Designing a minibinder against ribosome-binding factor A

A leucine on a loop of ribosome-binding factor A, here from the Bacteroidota/Chlorobiota group, touches both helices of this 66-residue minibinder. The binder also lies along a long target helix that mixes hydrophobic and charged side chains.

Target: MSVRTEKVAQEIKNKLSQAMSKDLSEISGLGLVTVAKVIVTPDLKIAKIYLSFLGNKIPVEECLEKLEGKKKHIRFLLAKLIILKYMPELQFFHDDTIEYADKIQKLLNEIQVKEKDQDQSQ

Starting binder: HPLSKSEIKEIKEELKEEFLRIAKRQIELFGYNIPINEKSGNKEELEIAEKYKRKFYKGAIKVLNQ

Structure prediction before any mutation:
Amino acid sequence: MSVRTEKVAQEIKNKLSQAMSKDLSEISGLGLVTVAKVIVTPDLKIAKIYLSFLGNKIPVEECLEKLEGKKKHIRFLLAKLIILKYMPELQFFHDDTIEYADKIQKLLNEIQVKEKDQDQSQ
Amino acid sequence: HPLSKSEIKEIKEELKEEFLRIAKRQIELFGYNIPINEKSGNKEELEIAEKYKRKFYKGAIKVLNQ
Repeated sequence: MSVRTEKVAQEIKNKLSQAMSKDLSEISGLGLVTVAKVIVTPDLKIAKIYLSFLGNKIPVEECLEKLEGKKKHIRFLLAKLIILKYMPELQFFHDDTIEYADKIQKLLNEIQVKEKDQDQSQ
Repeated sequence: HPLSKSEIKEIKEELKEEFLRIAKRQIELFGYNIPINEKSGNKEELEIAEKYKRKFYKGAIKVLNQ
């Protein structure tokens, strides 16, 4: 990723909360929405926005679908907040890092239980 | 072939390092990155944020003490 694409991605990330707040308030069941990362394609035409939905009451796929329905309005508001020659098109994705961390912690717990049982039977 | 005690120890250490890397990043996201709804002062959202921040913090301490 070039210095320019990283700078555009950081600008978008910094302004996303302001640009999304109204549209997010109109959707029930999203839980806490956090922006895990923003990646801008090298041609500066697409901004990939990776989101976590913490404590969501509807499936993640539905969360993304509802946000995709708002992306034109969110892009419009971002264009007012950031001075760019061309605002990238937005794409929303689920960030599964939290789910992955849960799997790691579960594996560590299983290993520790096995080690404790082995030590006690010796 | 079942894994030896040294192979299990190596895998355990690799999993610990991966968890700590993730936990550090997630705590930074909750500590300073703005959950989009956090500015509203929504009580439920703040409780969710504190729950996940505490979860990763406690998880990191547990891993460091193993």

Every structure and effect here comes from computational prediction, with nothing measured. Each step makes one or two swaps in the template, meaning the best binder so far.

Step 1 is K55L, classed as neutral for predicted affinity. On helix 2, K55 forms a salt bridge with target D102, whereas leucine finds no lasting partner. The bridge seems dispensable, but the template keeps its lysine.

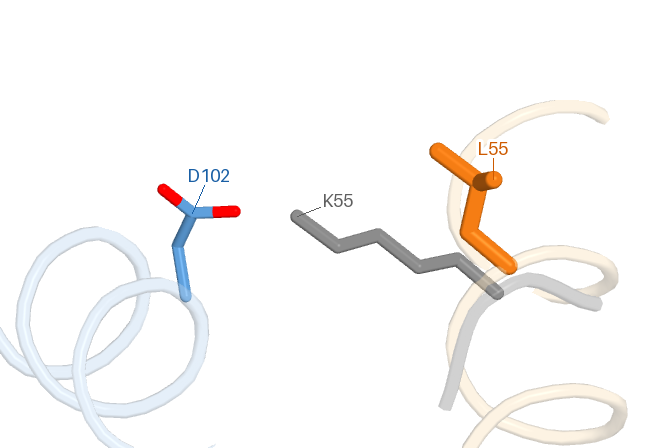
K55L beside target D102, with the old side chain gray, the new one orange and target residues blue. These views use one predicted model apiece and draw its polar contacts as dashes; the discussion ignores those that don't recur across predictions.

Step 2, K12L, makes the binder's predicted binding far worse. K12 on helix 1 pairs with target E115, and with leucine the binder can no longer be placed reliably. This charge pair may help set the register between the helices.

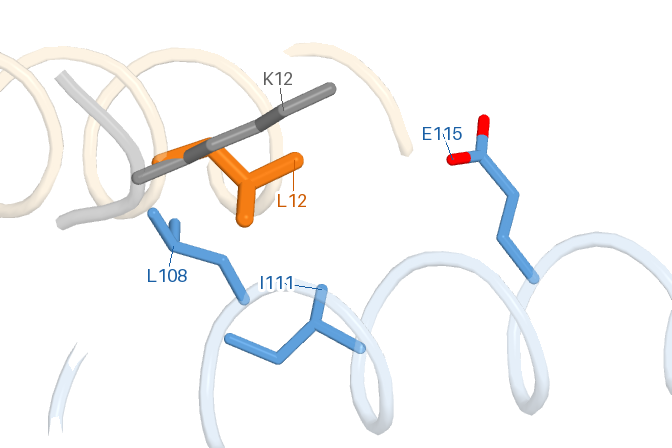
K12L with target L108, I111 and E115.

In step 3, the K62E form is expected to grip about as tightly as the template and is not adopted. Helix 2 trades a hydrogen bond to target N109 for a brush with target Q105. A like-charge contact between binder R25 and target K13 also disappears, so the changes may be minor or may cancel.

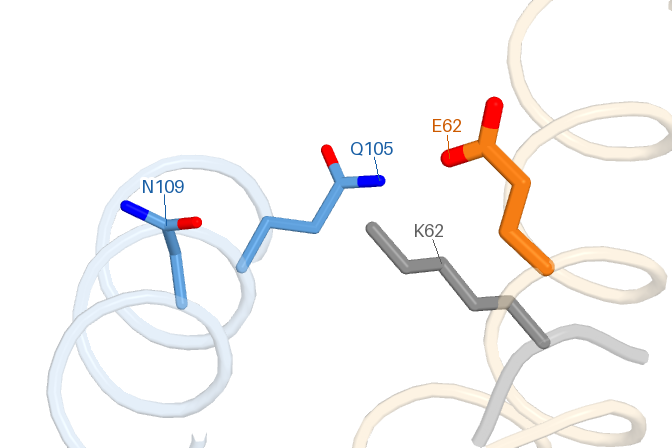
K62E with target Q105 and N109.

Step 4's I48D variant binds far worse, by prediction. I48 on helix 2 rests against target L32, the loop leucine, and L54. Aspartate instead makes a salt bridge with target K57, while binder N37 gains a hydrogen bond to the backbone of target V33. These polar gains apparently cannot repay the lost hydrophobic packing.

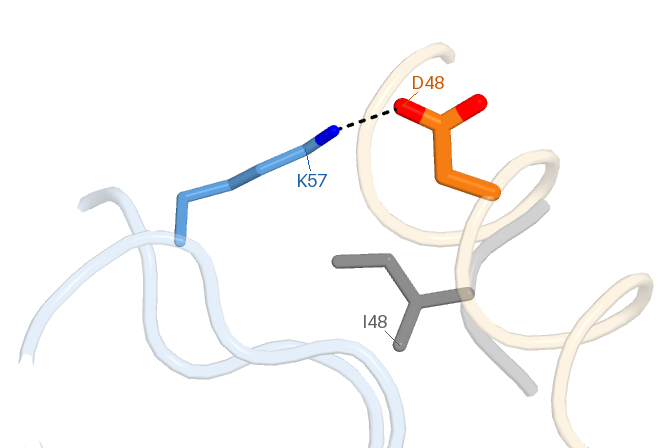
I48D with target K57, the old binder overlaid on the new pose.

Step 5 is F19I, classed as a large loss of predicted affinity. The F19 ring on helix 1 covers target A101, I104 and Q105, and isoleucine leaves the binding arrangement uncertain. A shorter, beta-branched side chain probably cannot fill that patch.

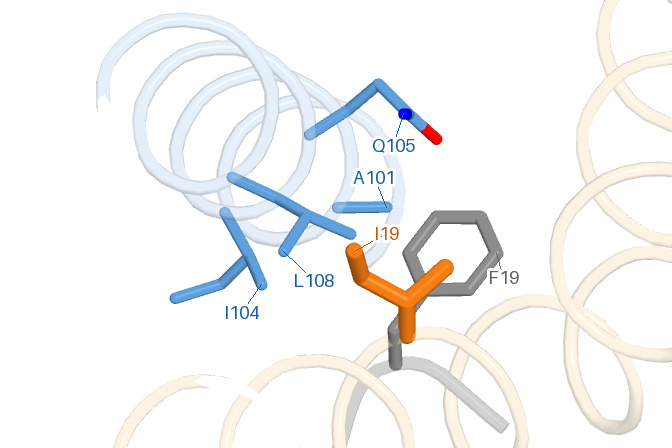
F19I with target A101, I104, Q105 and L108.

Step 6, E44D with V63S, makes modelled binding far worse. On helix 2, E44 grazes target K57 and V63 grazes target L108, and neither replacement holds a contact. Packing around the loop shifts too, with binder A49 replacing I48 against target L32. The two swaps' effects cannot be separated here.

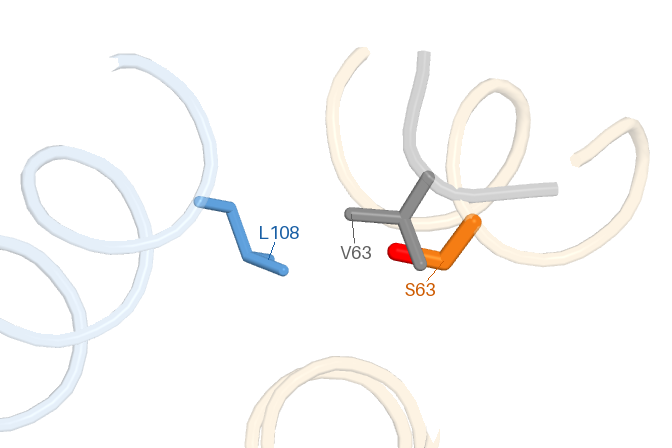
V63S with target L108.

In step 7, the K12Y plus I22F form is predicted to grip far less tightly. The template has the K12 bridge to target E115 and tucks I22 against target T97, Y100 and A101, but this variant has no dependable placement. Given step 2, losing the lysine could be enough, so the effect of I22F remains unknown.

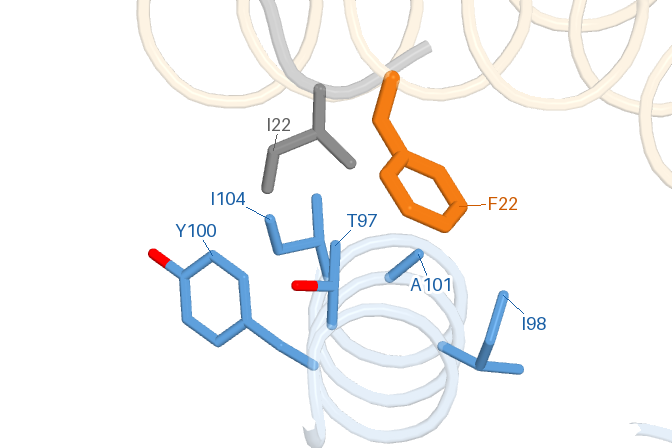
I22F with target T97, I98, Y100, A101 and I104.

Step 8's N33Q plus Q66M variant is expected to bind better and becomes the template. N33 on helix 1 only skims target K13 and V35, while the longer glutamine reaches target L32. At the binder's tail, methionine gives up a hydrogen bond to target Q112 but lies against both Q112 and L108. Binder L29 and V63 also settle onto target T34 and L108, respectively. Broader packing plausibly explains the gain, though either swap could be responsible.

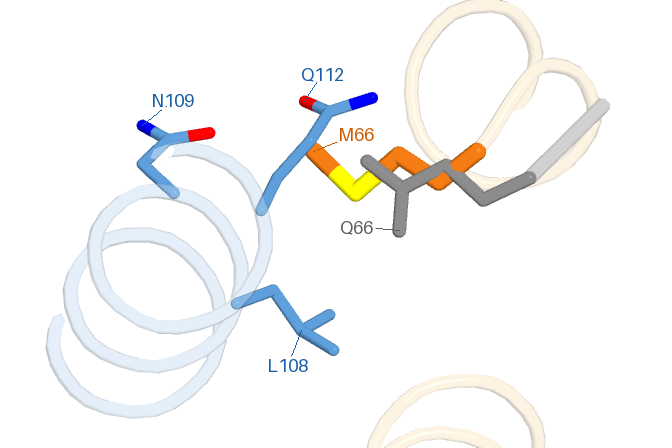
Q66M with target L108, N109 and Q112.

Step 9 puts F19I on the new template, and it is again classed as sharply lowering predicted affinity. Without the ring over target A101, I104 and Q105, the pose is once more unreliable. The added packing elsewhere does not seem to compensate.

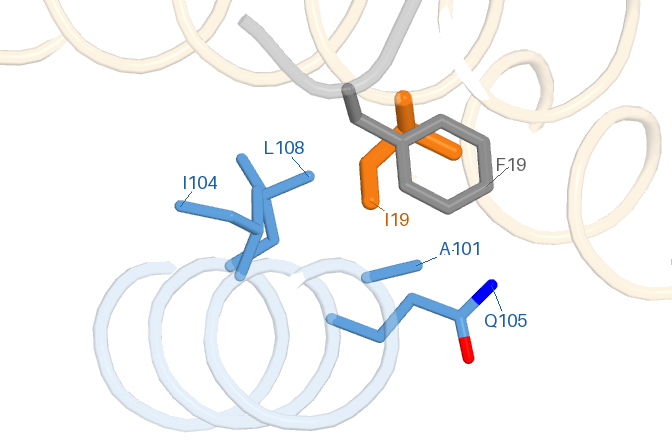
F19I with target A101, I104, Q105 and L108.

Step 10, K16L with E44S, makes computed binding far worse. Leucine on helix 1 touches target L108 just as the lysine does, while serine drops the faint contact with target K57. Losing a negative charge near that target lysine might matter, but the contacts do not explain so large a fall.

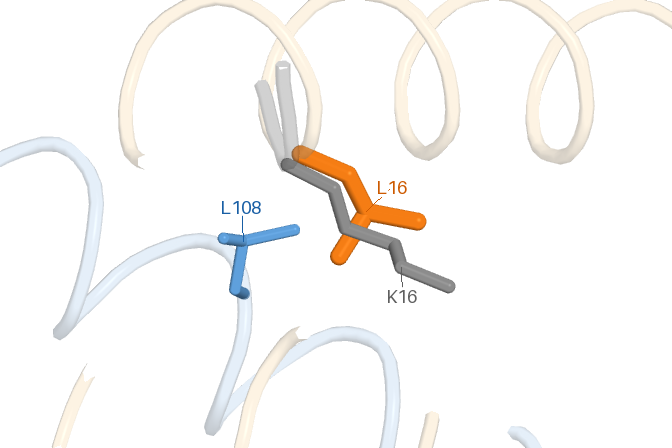
K16L with target L108.

In step 11, the F56V form is modelled as gripping less tightly. F56 on helix 2 reaches target I98 and A101, and valine appears too short to do so. Binder I8 and I11 gain contacts around target I111, but binder F19, I22 and L29 lose target A101, T97 and T34, respectively. The ring may therefore help seat helix 1 as well.

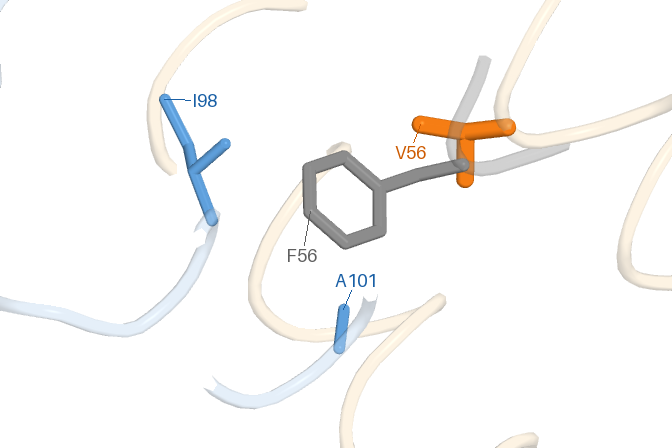
F56V with target I98 and A101.

Step 12's E18K plus I48M variant binds worse, according to the prediction. E18 on helix 1 lies against target Y100 and I104, which lysine hardly touches. Methionine keeps target L32 but loses L54, and binder L29 leaves target T34. Both swaps thin the packing, so either could contribute.

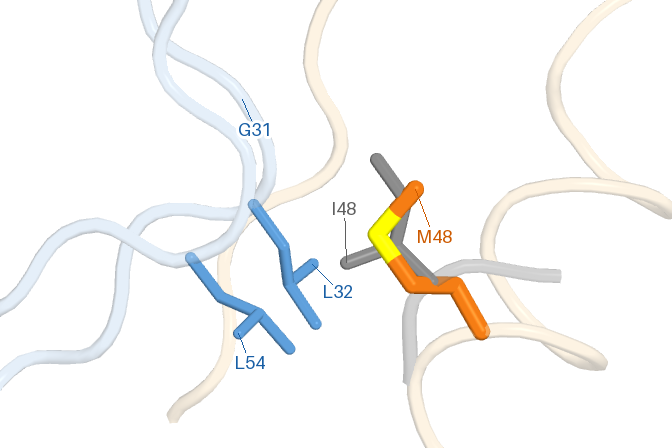
I48M with target G31, L32 and L54.

Step 13 is Q26E with L29W, both on helix 1, classed as reducing predicted affinity. Glutamate firms up a glancing contact with target I98, and tryptophan keeps leucine's partner, target T34. However, binder Q33 loses target L32 and binder Y52 loses target I98, suggesting that the new side chains unsettle their neighbours.

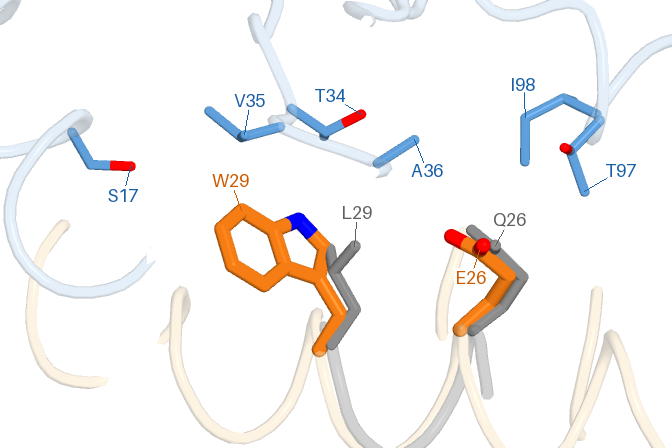
L29W and Q26E with target S17, T34, V35, A36, T97 and I98.

Step 14, F19L with Y52W, makes expected binding worse. Both positions keep their target partners: A101, I104 and Q105 for the leucine, and L54 and I98 for the tryptophan on helix 2. Yet binder I22, K55 and F56 lose target T97, D102 and A101, respectively. The altered shapes may change how the helices sit, though neither swap is tested alone.

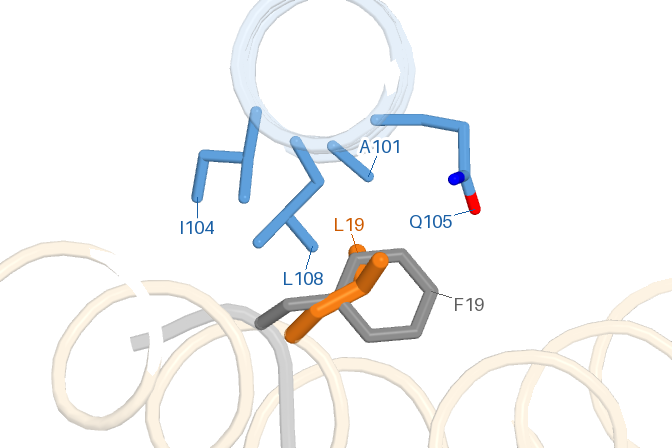
F19L with target A101, I104, Q105 and L108.

In step 15, the E45N form is predicted to grip more tightly and becomes the template. E45 on helix 2 simply leans on target L32, whereas asparagine also hydrogen-bonds to that residue's backbone. An amide can both donate and accept hydrogen bonds, which likely suits an exposed loop backbone. Binder F30 gains target L32 and T34, and binder I36 gains target S17, although binder I22 loses target A101 and binder Q33 loses target L32.

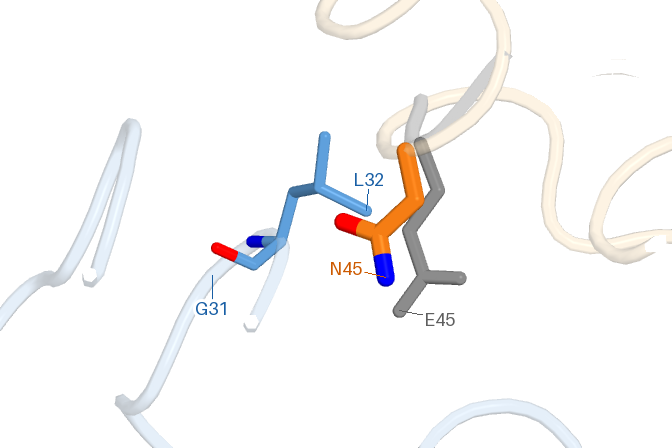
E45N with target G31 and L32.

Step 16's E44D variant is computed to bind worse. The charge is unchanged, but the shorter side chain loses its light touch on target K57. Binder F30 also leaves target T34, and binder I36 leaves target S17 and Q18. With the swap isolated, length appears to matter even at this marginal contact.

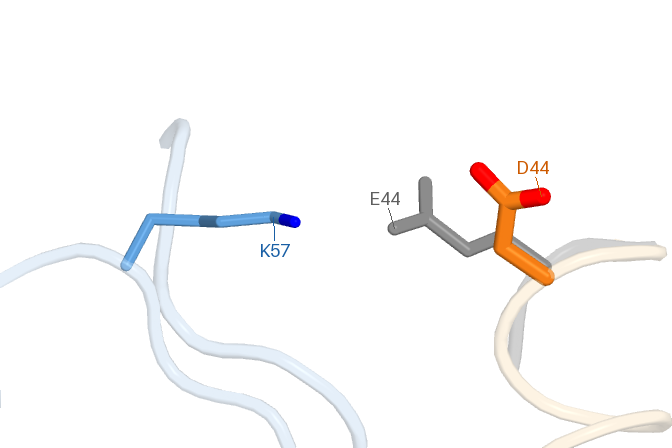
E44D with target K57.

Step 17 is I36E with N45M, classed as lowering predicted affinity. I36 on helix 1 sits against target S17 and Q18, where glutamate finds no stable contact. Methionine touches target G31 and L32 but cannot make asparagine's hydrogen bond. Binder F30 loses target L32 and T34, and binder N37 loses its hydrogen bond to target S21. Either swap could be loosening this region.

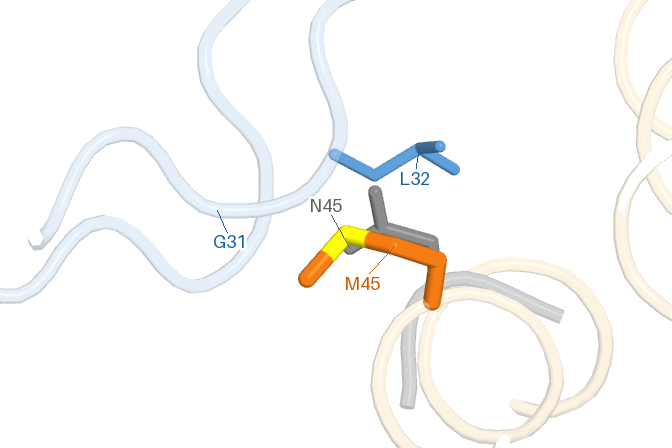
N45M with target G31 and L32.

The best design is the step 15 template, which carries N33Q, E45N and Q66M. It is predicted to bind far better than the start, with a confidently modelled interface.

Final binder: HPLSKSEIKEIKEELKEEFLRIAKRQIELFGYQIPINEKSGNKENLEIAEKYKRKFYKGAIKVLNM

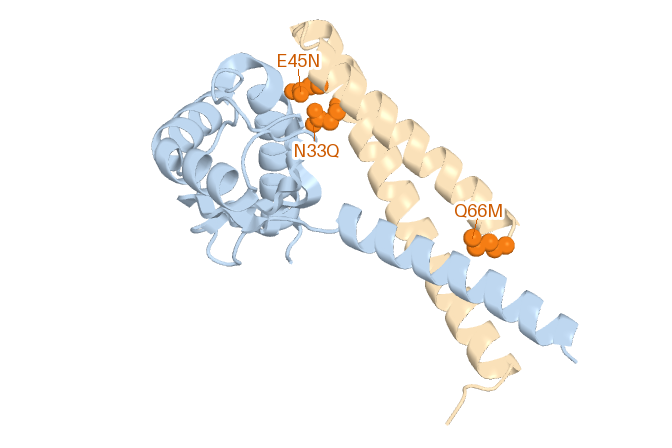
The final complex, with the target pale blue, the binder pale orange and side chains that differ from the start as orange spheres.

Along the target's long helix, the predictions favor phenylalanines at binder positions 19 and 56, covering the patch around target I98, A101 and I104, and a lysine at 12 facing target E115. Around target L32 and L54, they favor a hydrophobic isoleucine at binder position 48, an asparagine at 45 to bond with the loop backbone, and a full-length glutamate at 44. Binder Q33 and M66 are favored as a pair, while the case for keeping binder E18, I22, I36 and Y52 rests on their packing and on double swaps.

The predictions argue against putting smaller, beta-branched residues in place of either phenylalanine, removing the charge at binder position 12, shortening 44 or placing aspartate at 48, even for a new salt bridge. Binder K55 and K62 look more forgiving, since each gives up a polar contact with little change in predicted binding.